A nanobody against a winged helix-turn-helix regulator

The target is a winged helix-turn-helix transcriptional regulator from Sediminibacterium, or possibly one domain of it. The site is mostly helical, with adjoining loops.

Target sequence: MVTTNFNSRFIDNPLNCPVTRAMSIIGGKWKPIILNCIGDKQIRFGKLNQIIPSISNKVLSSELKEMENFGLIKRVEYTEMPPRVEYSLTTAGKTLLPILHELASWGNTNTAKKIIKEFA

Starting nanobody: QVQLQESGGGLVQPGGSLRLSCAASGLTFIFFDRSWYRQAPGKERELVATTSYLGIVIQYADSVKGRFTISRDNAKNTVSLQMNSLKPEDTAVYYCNLKRLLFYGSEDYWGQGTQVTVSS

Co-folded model of the target and the binder:
């Protein structure tokens, strides 16, 4: 007879679940949107704000900083007049694109749209 | 300059089969949803089948479920539609579509269409 003992502290830590870990990194309202908008491009802060007009400058700035700290995006500053700052996905960040597009595809299903319509 | 080349249309008897294929070239972004639409004379264009890039999210119109199968070959950037048990109601121009779902809308590409005619 094989007896399995679990440490309850490990079971109670949601970050032991790989899906929960992923959502802690890319979850929330803005990070998936920003990652998708950057895509394979190199893009200015101002252009991102133009594409996502509902995000405030302060929130966009903090989201970009956090994603940079996570190593998902890189920030490049060009010394020109006026100064230009651009963002692009790192190699790690690019690995998220196909995953995000599968999520987007599910979000575009009749099932997902019906859920939003009923509980919004 | 993204180009979509459809093939495989034609005339077939009721109960017959046909396989449509669509090859994409000129892509820099590849994680599109891949779809087949159709338009019969005097009717609006309607979705027939769609698959996400990884094939995890697949949807069919109710009228074709169990008869049509969408598939993709990502290495060749192709999407196919196997059409079995064809009916006169399936007569239409069939269009290939690549769609990238974005916050501010979608990026869509369309083929020129291929005629499918089901008649005795």
């Amino acid at each position: 007879m094989v007896t399995t003992n679990f440490n309850s502290r490990f079971i109670d830590n949601p970050l032991n679940c790989p899906v929960t870990r992923a959502m802690s990194i890319i979850g929330g309202k803005w990070k998936p949107i920003i990652l998708n908008c950057i895509g394979d491009k190199q893009i200015r802060f101002g252009k991102l704000n133009q594409i996502i007009p509902s995000i405030s400058n302060k929130v966009l700035s903090s989201e970009l900083k956090e994603m940079e700290n996570f190593g998902l995006i890189k920030r490049v500053e060009y010394t020109e007049m006026p100064p230009r700052v651009e963002y692009s996905l790192t190699t790690a960040g690019k690995t998220l694109l196909p995953i995000l597009h599968e999520l987007a595809s599910w979000g575009n299903t009749n099932t997902a749209k019906k859920i939003i319509k009923e509980f919004a | 300059q993204v180009q979509l080349q459809e093939s495989g249309g034609g005339l077939v008897q009721p109960g017959g089969s046909l396989r449509l294929s669509c090859a994409a070239s000129g892509l820099t972004f590849i994680f599109f949803d891949r779809s087949w639409y159709r338009q019969a004379p005097g009717k609006e264009r309607e979705l027939v089948a769609t698959t996400s890039y990884l094939g995890i999210v697949i949807q069919y119109a109710d009228s074709v479920k169990g008869r049509f199968t969408i598939s993709r070959d990502n290495a060749k950037n192709t999407v196919s539609l196997q059409m079995n048990s064809l009916k006169p109601e399936d007569t239409a121009v069939y269009y290939c579509n690549l769609k990238r779902l974005l916050f501010y809308g979608s990026e869509d590409y369309w083929g020129q269409g291929t005629q499918v005619t089901v008649s005795s």

Residues are numbered sequentially along each chain, not by an antibody scheme. The site takes in the target's Leu97 to Asn110, Trp30 to Asp40 and Ile51 to Ser54. All structures and binding effects here are model predictions, and experiments might disagree.

Mutations are always in the binder. Each trial builds on, and is compared with, the best design so far, called the parent sequence.

1. Does the variant with Phe29→Arg, Leu102→Phe and Phe103→Leu bind less well than the parent sequence? No, it is predicted to bind about as well, and the parent stays. In CDR1, Arg29 trades contact with the target's His101 for a salt bridge to Asp40. In CDR3, position 102 still only grazes the target's Asn36, Leu103 gives up the target's Ile33 and Ile52, and hydrogen bonds to Asn36 disappear. Gains and losses may cancel.

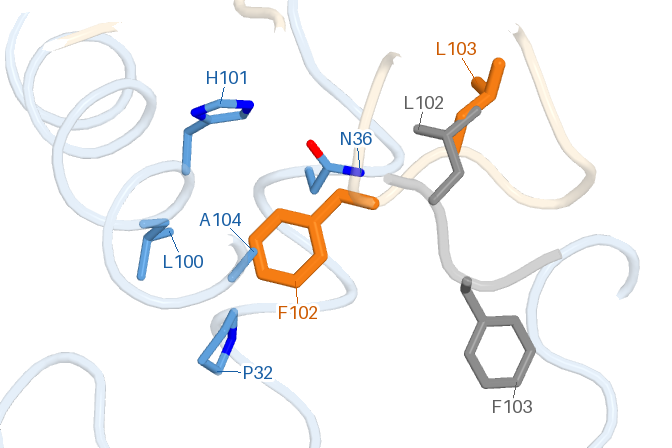
Phe103→Leu and Leu102→Phe near the target's Asn36 and His101, with the old binder overlaid on the new pose, old side chains gray, new ones orange and target residues blue. In every panel, a dashed line is a polar contact in that particular model; the text follows the consensus of the predictions, so the two can differ.

2. Does Phe32→Leu enhance binding? Yes, binding is predicted to improve, and this becomes the parent sequence. Phe32 in CDR1 has no steady contact, and Leu32 only brushes the target's His101, but the backbone of the binder's Tyr53 gains a hydrogen bond to that histidine. The smaller side chain may help indirectly, letting the loops settle closer.

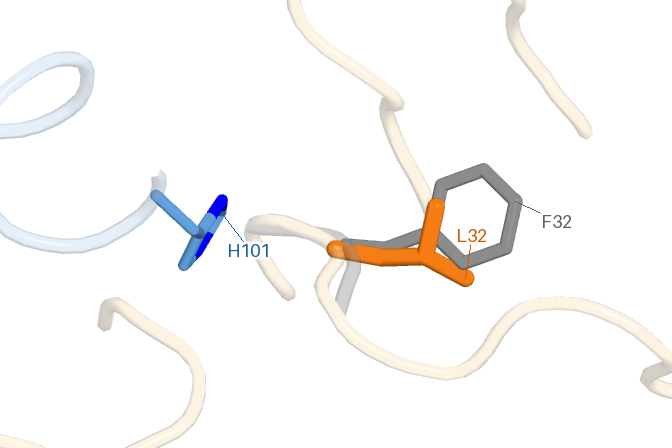
Phe32→Leu beside the target's His101.

3. Are Leu32→Val and Tyr53→Ser worth making? Probably not; binding is predicted to fall, and they are dropped. In the parent, Leu32 lies near the target's His101, and the backbone of Tyr53 in CDR2 bonds to His101 and Glu102. The variant cannot be placed reliably. Shrinking both side chains may leave the loops poorly supported.

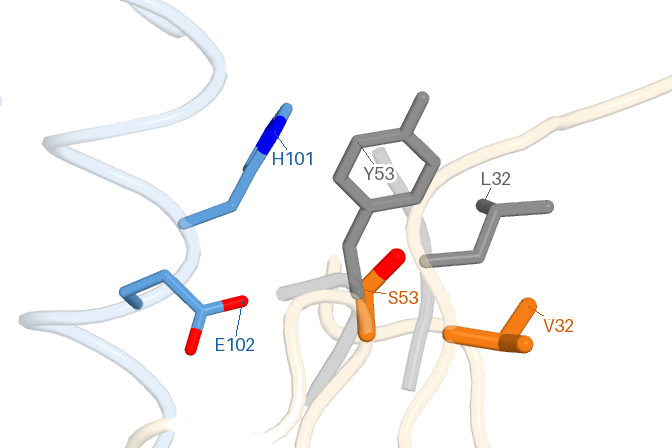
Tyr53→Ser and Leu32→Val with the target's His101 and Glu102.

4. Do Phe31→Val and Tyr104→Asn weaken binding? Yes, predicted binding is far weaker, so the parent stays. The binder's Phe31 rests on the target's Leu97, Pro98 and His101, and its Tyr104 on Ile51 and Pro53. No dependable pose emerges without these rings, plausibly because valine and asparagine cover much less nonpolar surface.

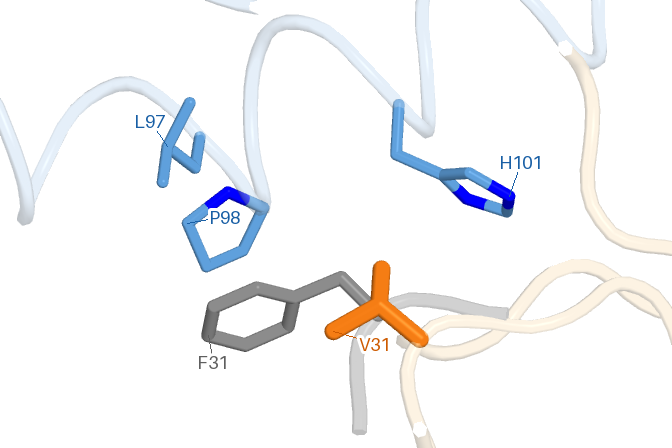
Phe31→Val with the target's Leu97, Pro98 and His101.

5. Does Leu54→Ala improve binding? No, predicted binding is essentially unaltered, and the parent is kept. Ala54 in CDR2 preserves leucine's backbone hydrogen bond and packing with the target's Glu102, although the binder's Ile56 slips off that residue. The longer side chain appears dispensable.

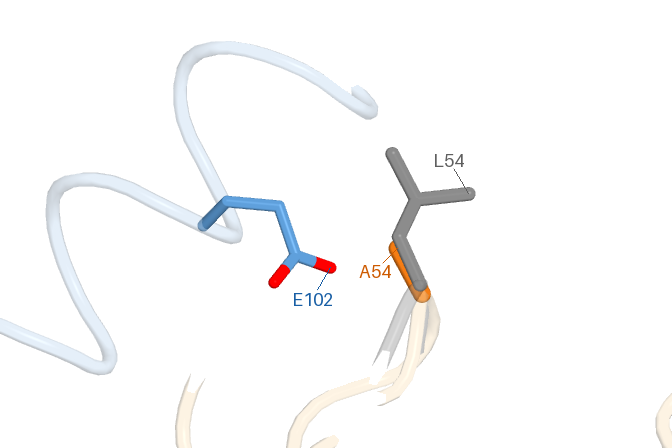
Leu54→Ala beside the target's Glu102.

6. Would Leu54→Val with Leu101→Pro pay off? Probably not; a large loss of binding is predicted, and neither is kept. The binder's Leu54 bonds to the target's Glu102, while its Leu101 touches Ala104 and bonds to Asn36 through the backbone. The variant's pose is uncertain. Proline lacks a backbone NH and could distort CDR3, but branched valine may also contribute.

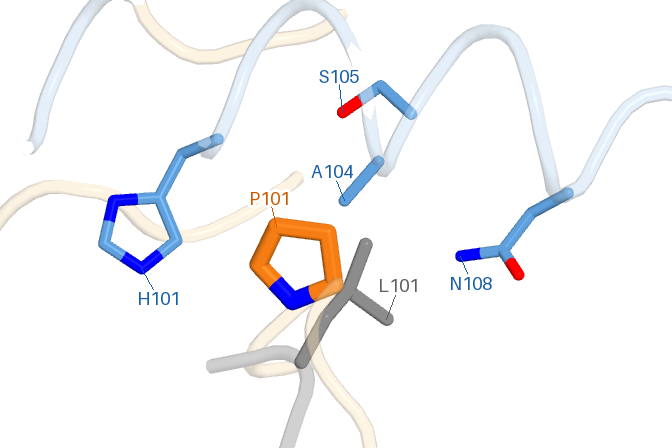
Leu101→Pro with the target's His101, Ala104, Ser105 and Asn108.

7. Does the variant with Phe31→Tyr, Tyr53→Gly and Leu54→Arg bind less well? Yes, less well in the prediction, and it is set aside. Tyr31 and Arg54 keep their predecessors' contacts. The binder's Gly53 and Asp33 lose hydrogen bonds to the target's His101, and Ile56 leaves Glu102, though the binder's Leu101 now packs against and bonds to the histidine. Flexible glycine may loosen CDR2.

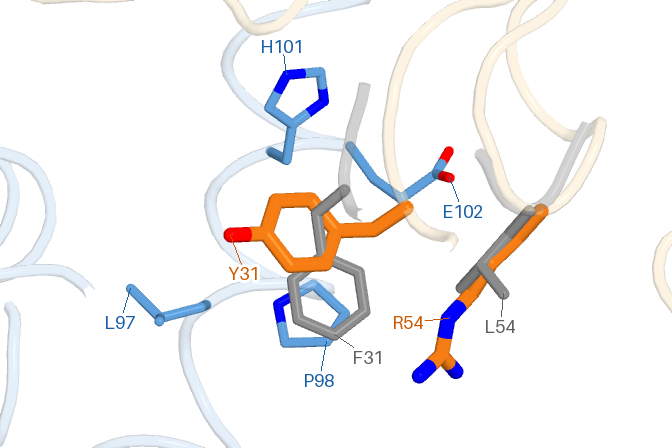
Phe31→Tyr and Leu54→Arg with the target's Leu97, Pro98, His101 and Glu102.

8. Does Leu101→Phe strengthen binding? No, the model finds about the same binding, so leucine stays. The ring spreads beyond the target's Ala104 onto His101, Ser105 and Asn108, but the backbone bond to Asn36 is lost. Wider packing may simply offset that loss.

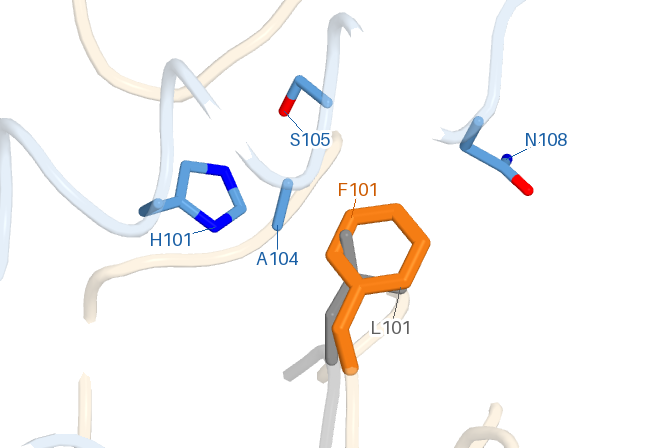
Leu101→Phe against the target's His101, Ala104, Ser105 and Asn108.

9. Are Phe29→His and Leu101→Met worth it? Probably not; weaker binding is expected, and the parent remains. Phe29 leans on the target's Asp40 in this parent, whereas the smaller, more polar His29 finds no lasting partner. Met101 touches the target's Asn108 in place of Ala104 and Asn36, and the binder's Tyr53 loses its bond to His101. Any of these losses could matter.

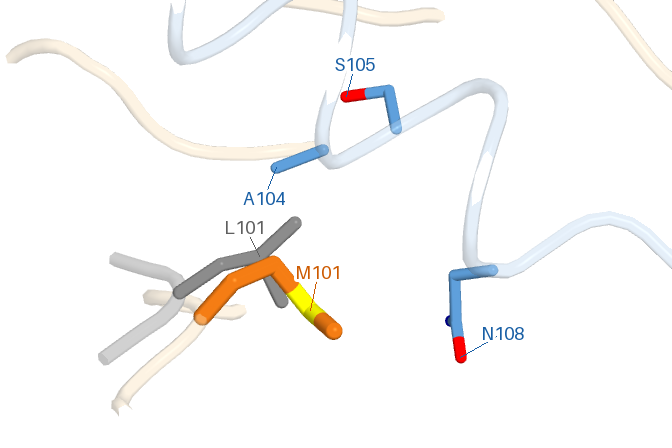
Leu101→Met with the target's Ala104, Ser105 and Asn108.

10. Do Phe31→Tyr, Leu54→Arg and Tyr104→Trp reduce binding? Yes, sharply in the prediction, and they are not carried forward. The parent's contacts at these positions, around the target's His101, Glu102 and Ile51, give way to an unreliable pose. Tyr31 and Arg54 keep their contacts in trial 7, so suspicion falls on bulky tryptophan, though it is not tested alone.

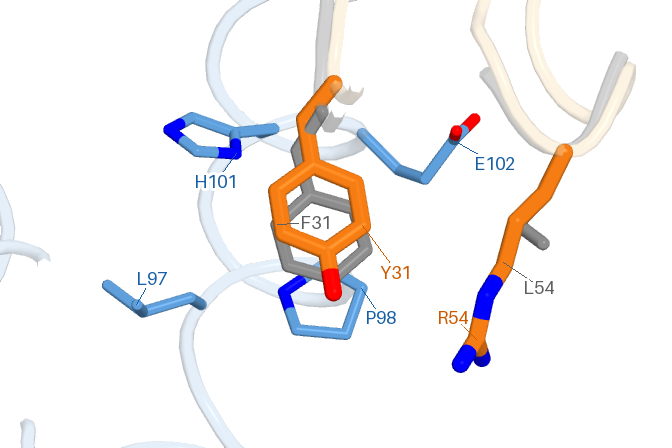
Phe31→Tyr and Leu54→Arg near the target's Leu97, Pro98, His101 and Glu102.

11. Do Phe31→Tyr and Phe103→Tyr enhance binding? Yes, a gain is predicted, and both enter the parent sequence. Tyr31 keeps phenylalanine's contacts with the target's Leu97, Pro98 and His101. Tyr103 still lies against the target's Ile33 and Ile52 and adds a hydrogen bond to Ser54. A ring with a hydroxyl suits a nonpolar patch with a polar rim, which may explain the gain, though the mutations are not separated.

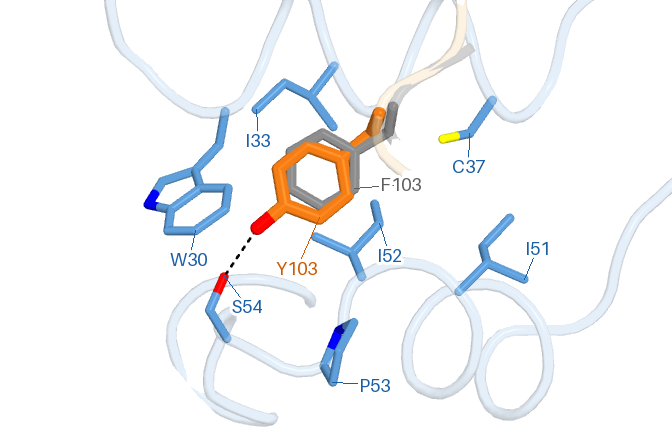
Phe103→Tyr among the target's Trp30, Ile33, Cys37, Ile51, Ile52, Pro53 and Ser54.

12. Is combining Phe29→Trp, Leu54→Ala and Tyr104→Met worthwhile? Probably, yes; binding is predicted to rise, and this is the new parent sequence. The broader Trp29 extends from the target's Asp40 to Gly39 and Leu97, and Met104 shifts from the target's Ile51 to Pro53. Ala54 holds Glu102 while the binder's Ile56 lets go, as in trial 5. The binder's Arg100 also no longer sits near the target's like-charged Lys41. Added packing and reduced repulsion could both help.

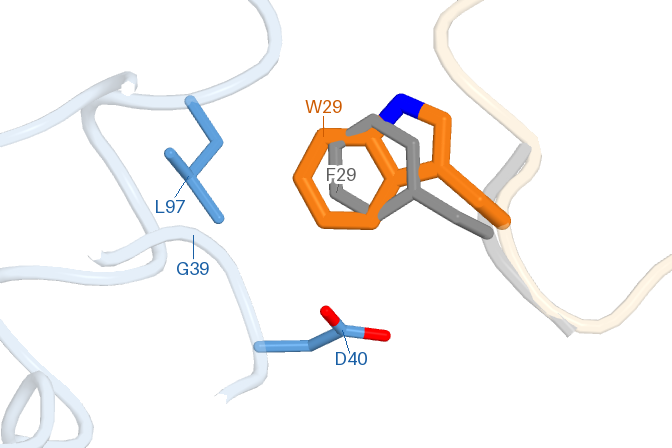
Phe29→Trp against the target's Gly39, Asp40 and Leu97.

13. Does the variant with Asp33→Arg and Leu101→Ile bind less well? Yes, far less well by the model, and it is discarded. Arg33 keeps aspartate's hydrogen bond to the target's Ser105 but loses the one to His101, and Ile101 keeps Ala104 but loses Asn108. The binder's Gln59 and Met104 also lose contacts, while Tyr53 and Ile56 gain some. A long, positive side chain may fit poorly here, though isoleucine could share the blame.

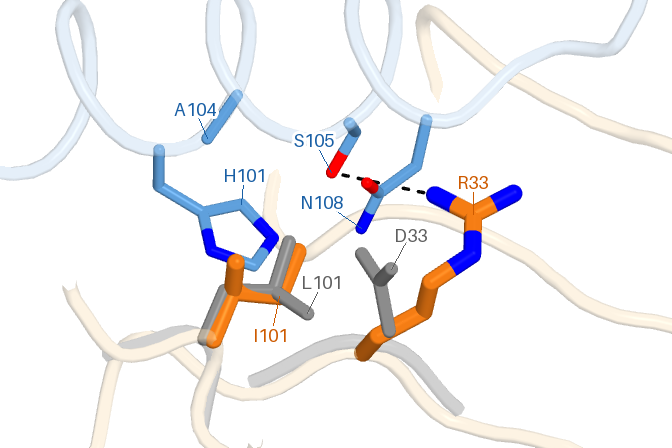
Asp33→Arg and Leu101→Ile with the target's His101, Ala104, Ser105 and Asn108.

14. Do Tyr31→Ile and Leu101→Ile improve binding? No, they greatly reduce predicted binding, and the parent stays. Ile31 still meets the target's Leu97, Pro98 and His101 but lacks the backbone bond to His101. Ile101 again misses the target's Asn108, while the binder's Ile56 regains Glu102. Branching next to the backbone may suit these positions poorly, but such modest contact changes do not fully explain the drop.

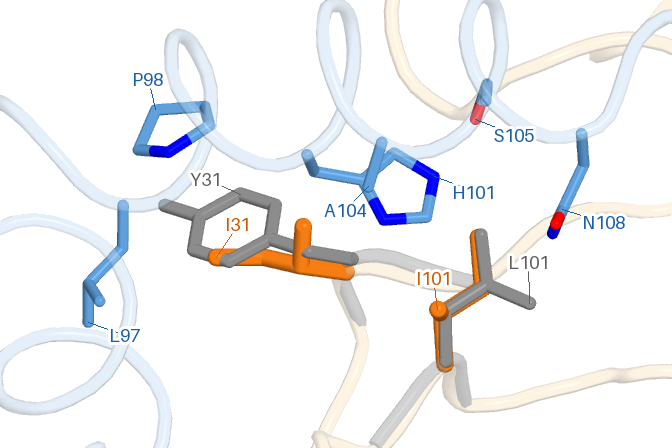
Tyr31→Ile and Leu101→Ile along the target's helix from Leu97 to Asn108.

15. Are Leu32→Met, Ser52→Leu and Val57→Ala worth adopting? Probably not; binding is expected to fall steeply, so none is kept. In the parent, Leu32 skims the target's His101, and in CDR2 Ser52 bonds to Glu102 while Val57 covers Ser105 and Trp106. The variant has no trustworthy pose. Leucine cannot replace serine's hydroxyl and alanine offers less packing, so either could be responsible.

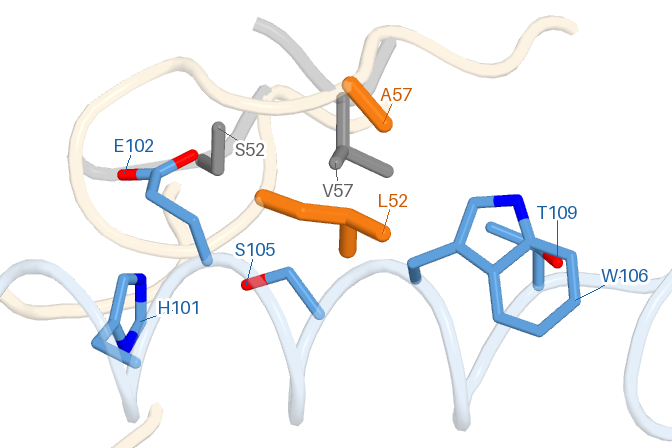
Val57→Ala and Ser52→Leu near the target's Glu102, Ser105 and Trp106, with the variant overlaid on the earlier pose.

16. Do Ile56→Val and Val57→Lys weaken binding? Yes, binding is predicted to be weaker, and the parent is retained. Val56 sits against the target's Glu102, which isoleucine hardly reaches. Lys57 bonds to the target's Ser105 and touches Thr109 but leaves Trp106, and the binder's Leu101 gains contact with Ser105. The binder's Gln59 loses Thr109 and Asn110, suggesting that the long lysine displaces it.

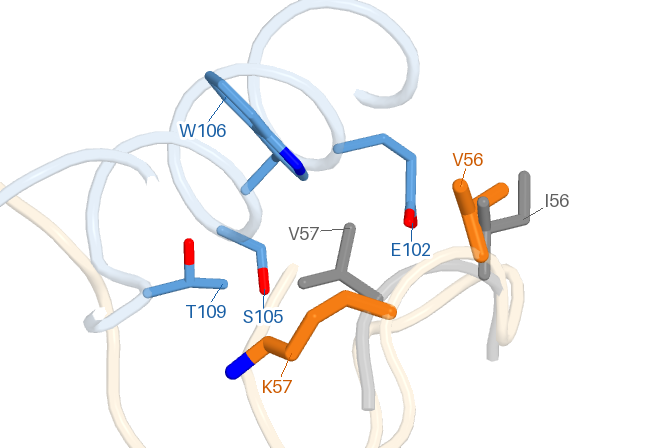
Val57→Lys and Ile56→Val with the target's Glu102, Ser105, Trp106 and Thr109.

The best design overall comes from trial 12. It carries Phe29→Trp, Phe31→Tyr, Phe32→Leu, Leu54→Ala, Phe103→Tyr and Tyr104→Met, and is predicted to bind far better than the start, with a confidently modelled interface.

Final nanobody: QVQLQESGGGLVQPGGSLRLSCAASGLTWIYLDRSWYRQAPGKERELVATTSYAGIVIQYADSVKGRFTISRDNAKNTVSLQMNSLKPEDTAVYYCNLKRLLYMGSEDYWGQGTQVTVSS

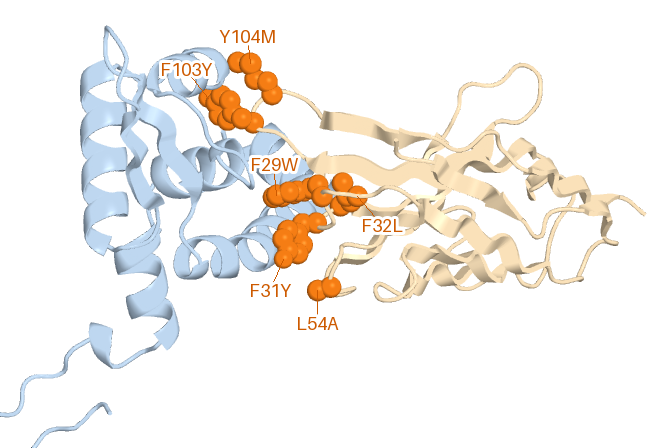
The final complex, with the target pale blue, the binder pale orange and side chains that differ from the start as orange spheres.

What does this target want from a binder? The predictions favor aromatic cover on its nonpolar patches: the binder's Trp29 over Gly39, Asp40 and Leu97, Tyr31 over Leu97, Pro98 and His101, and Tyr103 over Ile33 and Ile52, within hydrogen-bonding reach of Ser54. They favor short polar side chains facing the helix, with the binder's Asp33 bonding to His101 and Ser105 and its Ser52 to Glu102, backed by backbone bonds from positions 53 and 54.

Elsewhere in the binder, leucine is favored over phenylalanine at 32, alanine suffices at 54, and leucine or phenylalanine serves at 101. Val57 covers the target's Trp106, Gln59 holds Thr109 and Asn110, and Met104 meets Pro53.

The predictions discourage valine or isoleucine at binder position 31, arginine at 33, leucine at 52, serine or glycine at 53, alanine or lysine at 57, proline, isoleucine or methionine at 101, and asparagine or tryptophan at 104. All of these appear only alongside other mutations, so their individual costs remain uncertain.